The target is an anti-sigma factor antagonist from Longispora, or possibly one domain of that protein. The site in question lay where a helix runs alongside a β-strand near the N-terminus, and the binder was a nanobody that met it mainly through CDR2 and the nearby framework.

Target sequence: MTFAVDVADLGGRQILVTVSGEIDYATAPDLRAAISEAIDTLNPTRIRVDLARVTLLDSTGIGILVVAYRISRQMGIDFSVYNQNALVDRVLTAVGVRDLLCPPAAPAQQLVPRSRSTLTDRAEDSAV

Starting nanobody: EVQLVESGGGLVQAGGSLGLSCSASGLVYIITKMGWYRQAPGKQREFVARILNEHVRLYADTVKGRFTISRDNAKNTVYLQMNSLKPEDTAVYYCSSIDINDRQYWGQGTLVTVSS

Structure prediction before any mutation:
């Protein structure tokens, strides 16, 4: 899968960052640039990073997400990551950052812009 | 400095498509980002799309899925392909570029009118 990062302004100062492909040493700088640009251009109060199409996340990519979280927190921006597959979820858990990046806070009404309710990437993605 | 020239604006029926282009000249090697904004009569100028490189693109919610931004670095040209146009897309579209010192440059604008 070709790596890409698309940023969408959802209105209400909420931003969706959709990432596809592998997040590793070669691509992590583009992810960092996308998040930084989104903050500068759209002045958000909330950033969601959708990892549904991410097939690999290595230590460099994890580092970028953690730094983005910490910077966002310092700026008063609510930052979270979601929709990761089981492999990526296990990596985040093993490194000890899952609870930091993927809080269990309210499912937030399934901000399914791609969907309207079509979150739940797996069996439930179709139920919503 | 940098000069930007837009082209491609015009009148199109709702549901139609239109492609815009913007050529940069002058000190083009200092440009890091290129994008599009638009301004409808009586409204503030609003962000439409921006491209940083072949992997990183940003879109306003109102155009995502319908508009596509692309860039040809060899020609220092940015493009905006607009599909499924709606009357609400009627505006003057401005090309924008940002250089390595965060200075922003603007084109003169090109009018896009979408009739219902």

Residues are numbered sequentially along each chain, not by an antibody scheme. All structures and effects here came from prediction rather than measurement, and real binding may differ. Each design was made from, and compared with, the best one so far, called the template.

The first design carried V28T in CDR1, where the binder's Val28 had no persistent contact with the target. The predicted effect on affinity was beneficial. Thr28 made no lasting contact either, so the interface does not explain the gain, although a hydroxyl in place of a methyl may suit a loop facing solvent. This design became the template.

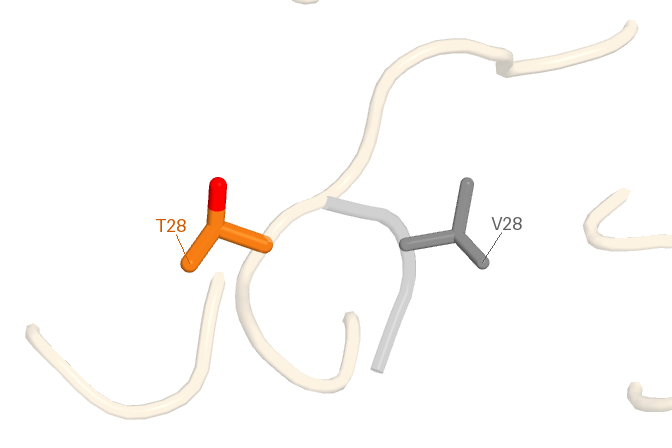
V28T, with the old binder overlaid on the new pose, the old side chain gray and the new one orange; target residues, blue in the close-ups, are too distant to appear here. In every panel, a dashed line is a polar contact in that particular model; the text counts only contacts that most of the models share.

The next mutation was R57K in CDR2. The binder's Arg57 formed main-chain hydrogen bonds with Val5 and Val7 of the target strand. The computed result was weaker binding. Lys57 kept both the charge and the backbone pairing, leaving no obvious cause for the loss, and arginine was retained.

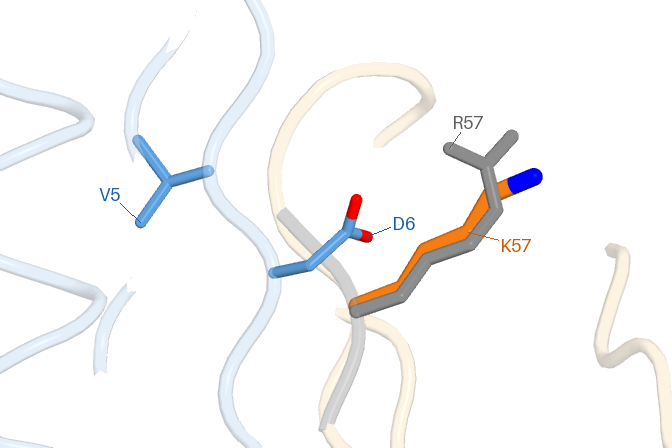
R57K beside the target's Val5 and Asp6.

L52F and V56F were tried together in CDR2. The binder's Leu52 rested against Ala33 and Glu37 of the target helix, and its Val56 against Asp30 and Ala34. Engagement with the target was predicted to fade sharply. The variant could not be placed reliably, so no new contacts could be read. Alanines let a partner approach a helix closely, and two aromatic rings may have been too bulky for that fit, though neither can be blamed individually.

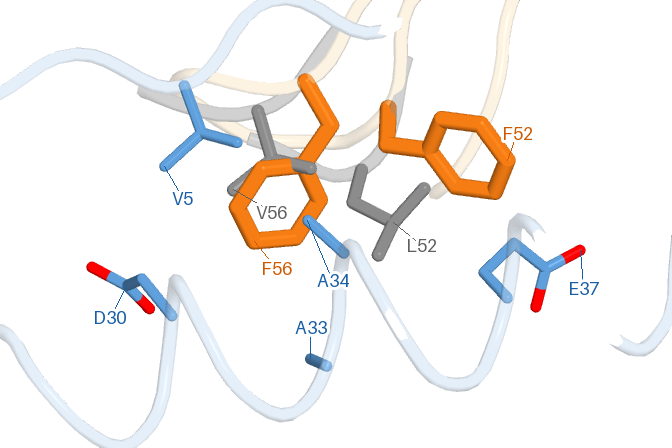
L52F and V56F with the target's Val5, Asp30, Ala33, Ala34 and Glu37.

V56M changed only the binder's valine that lay against the target's Asp30 and Ala34. With methionine swapped in, the nanobody was expected to be a much weaker binder, and it had no dependable docked position. Methionine is also hydrophobic, but longer and more flexible, which suggests that this spot called for a compact side chain.

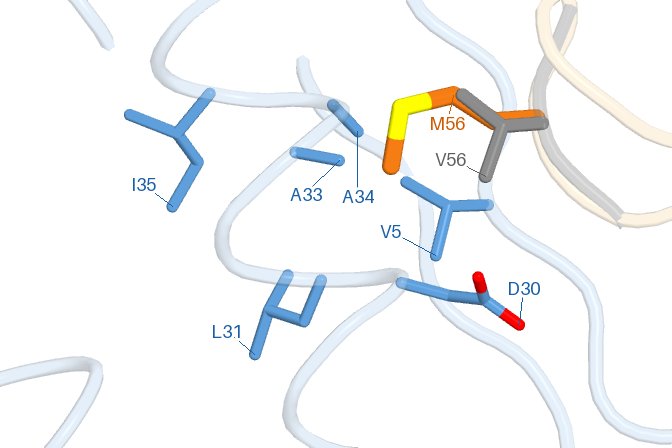
V56M overlaid on the earlier pose, among target residues including Val5, Asp30, Ala33 and Ala34.

Then came Y59W in CDR2, where the binder's Tyr59 paired through its backbone with the target's Val7 and Asp9. Bearing this substitution, the nanobody was predicted to bind more strongly. Trp59 made the same hydrogen bonds and gained no new contact. The larger ring might have steadied the binder's own strand, but that is conjecture. Trp59 joined Thr28 in the template.

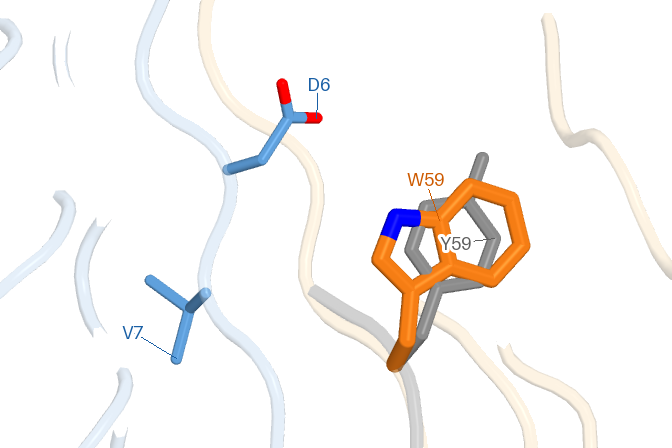
Y59W near the target's Asp6 and Val7.

The following design combined L52D with R57I. The binder's Leu52 had touched the target's Ala33 and Glu37, while its Arg57 had paired with Val5 and Val7. In the model, binding was far looser, and no credible complex emerged. Aspartate would put a negative charge near the target's Glu37, and isoleucine would remove a positive charge facing an acidic surface. Either could have hurt, and the design did not separate them.

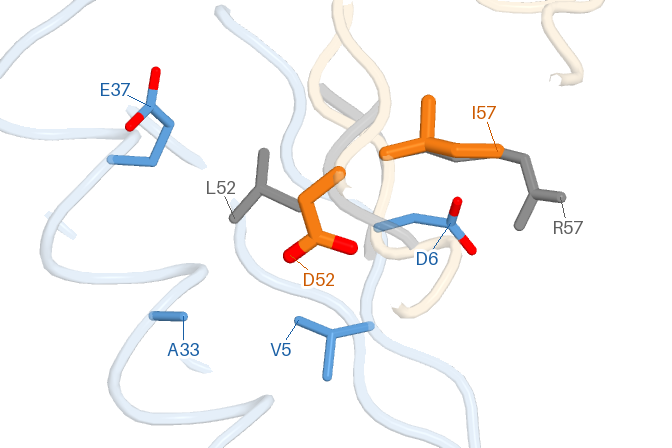
L52D and R57I overlaid on the earlier pose, with the target's Val5, Asp6, Ala33 and Glu37.

V56I added a single methylene to the binder residue touching the target's Asp30 and Ala34. The expected effect on affinity was detrimental, though less so than with methionine. Ile56 still reached the same target residues. Keeping valine's β-branched shape probably preserved the fit, while the extra bulk strained it. Valine stayed.

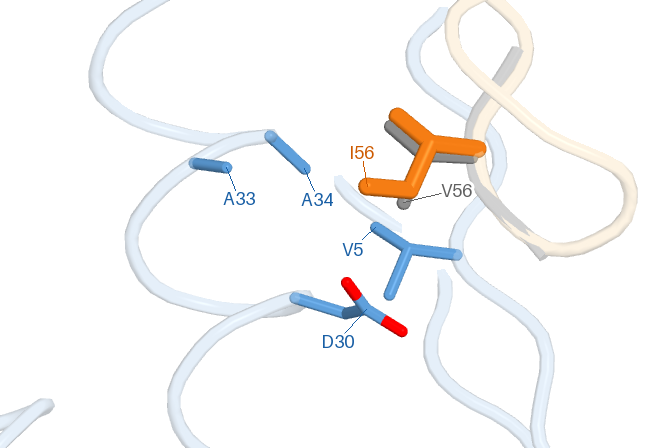
V56I with the target's Val5, Asp30, Ala33 and Ala34.

H55N in CDR2 was paired with Q104E in CDR3. In the template, the binder's His55 lay against the target's Phe3 and Asp30, hydrogen-bonded to the Phe3 backbone, and paired main chain to main chain with Val5. The binder's Gln104 had no lasting target contact.

Tighter binding was computed for the pair. Asn55 gave up the bond to the Phe3 backbone but still touched that residue, kept the Val5 pairing, and formed a hydrogen bond with Asp30. Glu104 stayed clear of the target. An amide donating to a carboxylate is a plausible source of the gain, but neither mutation was tested alone. Both entered the template.

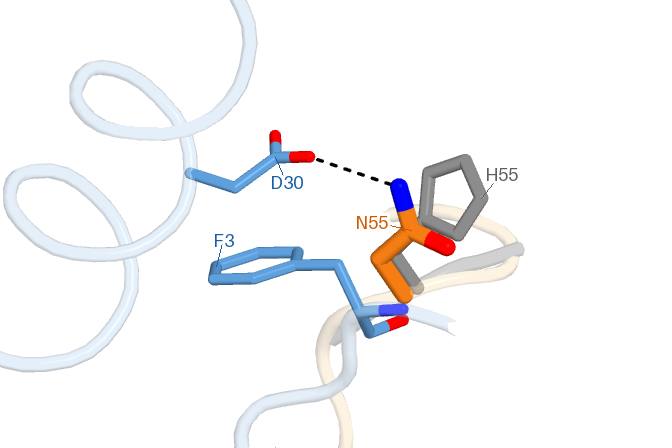
H55N, with the old binder overlaid on the new pose, beside the target's Phe3 and Asp30.

L52Y altered the binder's leucine lying across the target's Ala33 and Glu37. This variant's predicted engagement fell steeply, and its placement on the target was uncertain. As a lone mutation, it showed that a change at position 52 was enough to upset the modelled complex. The likeliest reading is that an aromatic ring did not fit so close to the helix.

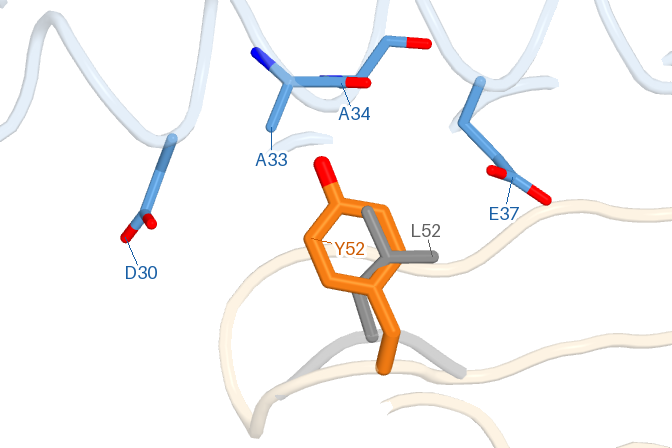
L52Y with the target's Asp30, Ala33, Ala34 and Glu37.

Next were K33V in CDR1 and L58I in CDR2. The binder's Lys33 lay against the target's Glu37 and formed a salt bridge with it, and its Leu58 sat between strand and helix, touching Val7, Glu37 and Ala38. With both swapped in, the nanobody came out as a much weaker predicted binder, without a trustworthy pose. Valine cannot form a salt bridge and isoleucine branches nearer the backbone than leucine, so both charge and shape could have contributed.

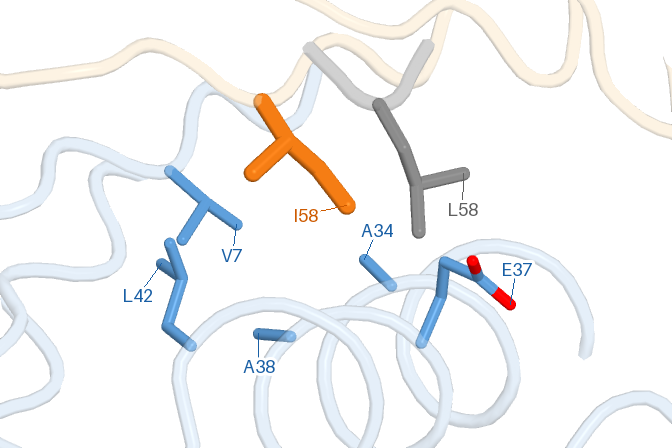
L58I with the target's Val7, Ala34, Glu37, Ala38 and Leu42.

Another design combined L58I with L52I. The binder's Leu52 had covered the target's Ala33 and Glu37, and its Leu58 had touched Val7, Glu37 and Ala38. Bearing these substitutions, the nanobody was expected to bind less strongly. Ile52 kept its partners, while Ile58 held Val7 and Glu37 but lost Ala38. Elsewhere, the binder's Val56 picked up the target's Val5, and its Asp61 came against the target's Asp9, bringing like charges together.

The altered branching seems to have shifted the fit, and both leucines were kept. Since Ile58 was compatible with a defined pose here, K33V looks the likelier cause of the preceding collapse.

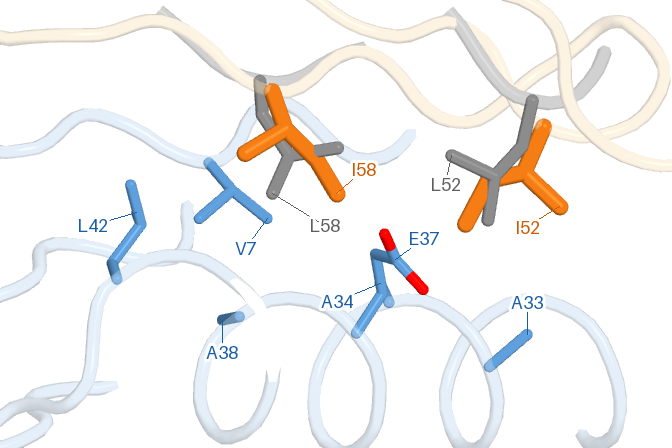
L52I and L58I among the target's Val7, Ala33, Ala34, Glu37, Ala38 and Leu42.

N55I replaced the binder's asparagine that touched the target's Phe3, paired with Val5 and hydrogen-bonded to Asp30. The prediction was for much looser binding. Ile55 kept the backbone pairing and lay against both Phe3 and Ala4, but the bond to Asp30 was gone. Extra nonpolar contact apparently did not make up for a polar side chain beside that carboxylate, and a β-branched residue may also have suited the CDR2 turn poorly.

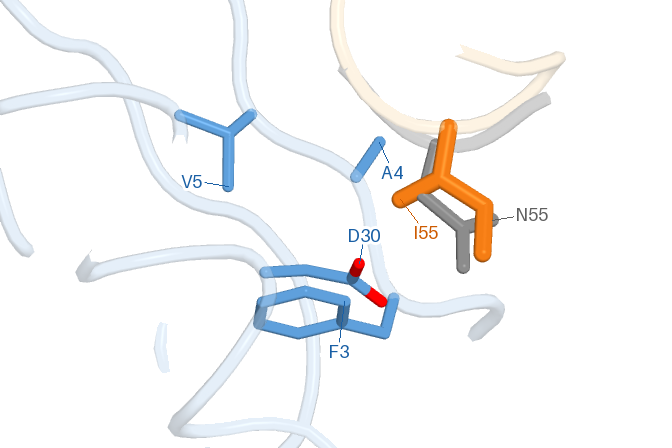
N55I with the target's Phe3, Ala4, Val5 and Asp30.

R50N and N53Q were introduced together in CDR2. The binder's Arg50 lay against the target's Glu37, formed a salt bridge with it and hydrogen-bonded to Thr41, while its Asn53 hydrogen-bonded to Asp30. The modelled effect on affinity was strongly detrimental.

Asn50 managed only a hydrogen bond to Glu37, whereas Gln53 still reached Asp30. The binder's Asn55 lost its Asp30 bond and traded packing against Phe3 for a bond to that residue's backbone. A new salt bridge from the binder's Arg57 to the target's Asp6, and contact between its Asp61 and the target's Asp9, did not compensate. Losing the long, charged side chain at 50 is the natural suspect, but Gln53 may have shared in the damage.

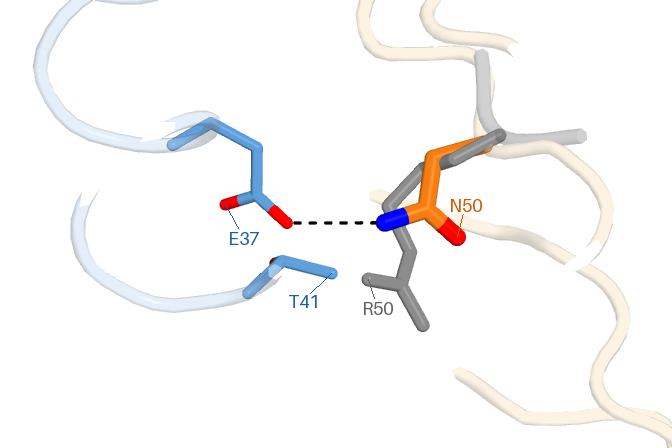
R50N with the target's Glu37 and Thr41.

R50K changed only the arginine that linked the binder to the target's Glu37 and Thr41. Computed binding was essentially unaltered. Lys50 reproduced the packing, the salt bridge and the hydrogen bond, suggesting that reach and positive charge mattered more than the guanidinium group itself. With nothing gained, the template kept arginine.

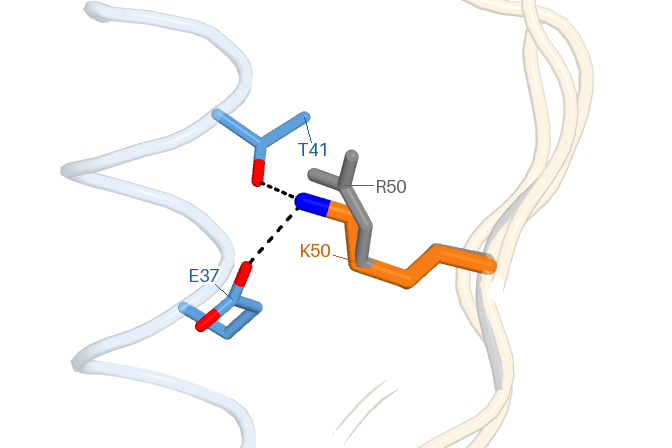
R50K with the target's Glu37 and Thr41.

K33H addressed the binder's other salt bridge to the target's Glu37, made by Lys33. Engagement was predicted to weaken greatly. His33 still touched Glu37 and hydrogen-bonded to it, but no salt bridge formed. Histidine is shorter and mostly uncharged at neutral pH, so a hydrogen bond was probably a poor substitute for the ion pair.

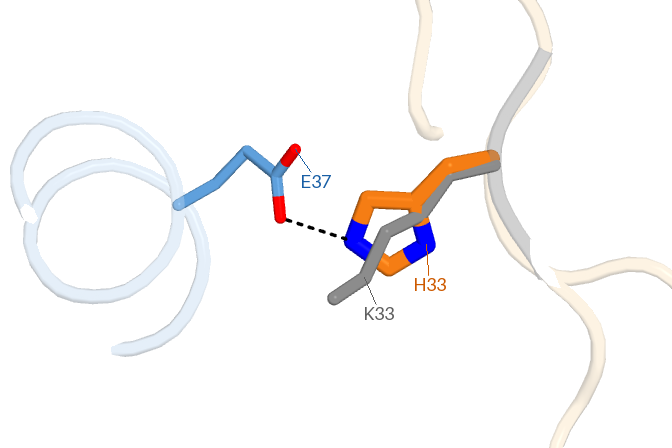
K33H beside the target's Glu37.

K33M put methionine in place of the same binder lysine, which lay along the target's Glu37 and paired with its charge. The swap gave a much weaker binder in the prediction, with no convincing bound arrangement. Methionine roughly matches lysine's shape but lacks its ammonium group. Together with the histidine result, this pointed to charge as the essential feature at position 33.

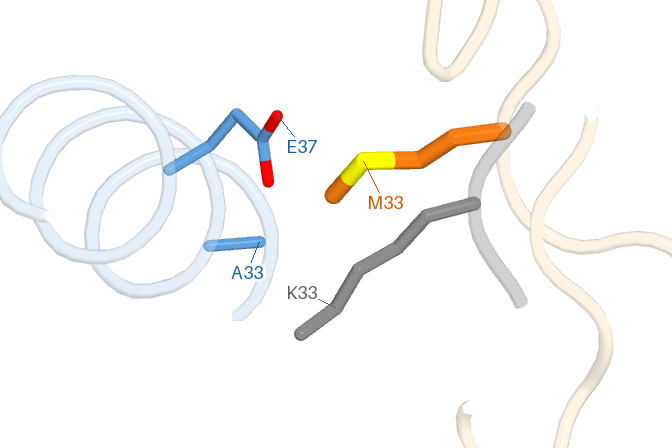
K33M near the target's Ala33 and Glu37.

The best design overall was therefore the template carrying V28T, H55N, Y59W and Q104E. It was predicted to bind far better than the starting nanobody, and its interface was modelled with confidence.

Final nanobody: EVQLVESGGGLVQAGGSLGLSCSASGLTYIITKMGWYRQAPGKQREFVARILNENVRLWADTVKGRFTISRDNAKNTVYLQMNSLKPEDTAVYYCSSIDINDREYWGQGTLVTVSS

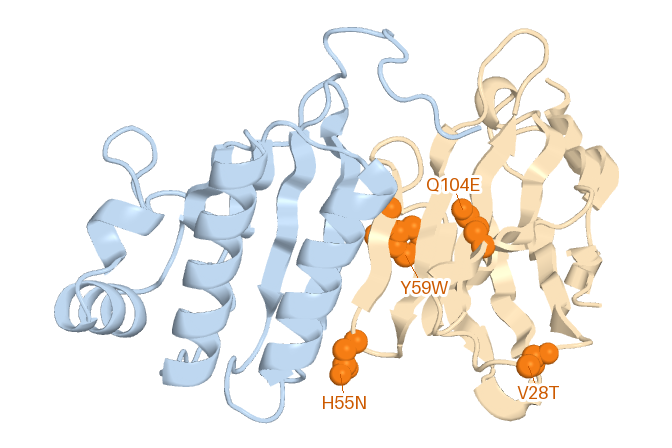
The final complex, with the target pale blue, the binder pale orange and the side chains that differ from the start shown as orange spheres.

Against this target, the predictions favor positive charge around its Glu37, supplied by lysine at binder position 33 and by arginine or lysine at 50, which also reaches the target's Thr41. They favor polar donors toward the target's Asp30, here the binder's Asn53 and Asn55. Against the helix they favor closely fitted aliphatic side chains, namely the binder's Leu52, Val56 and Leu58. The binder's Phe47 covered the target's Thr41 and Leu42, but was never varied.

The rest of the interface is backbone pairing, from binder positions 55, 57, 59 and 61 to the target's Val5, Val7 and Asp9. For reasons the contacts did not reveal, arginine was preferred to lysine at binder position 57, tryptophan to tyrosine at 59, and threonine to valine at 28, away from the interface. On the binder, the predictions argue against a neutral residue at 33, an aromatic ring at 52, anything larger than valine at 56 and isoleucine at 55. Less directly, from paired mutations, they also discourage a short neutral residue at 50, an acid at 52, and exchanging the leucines for isoleucines.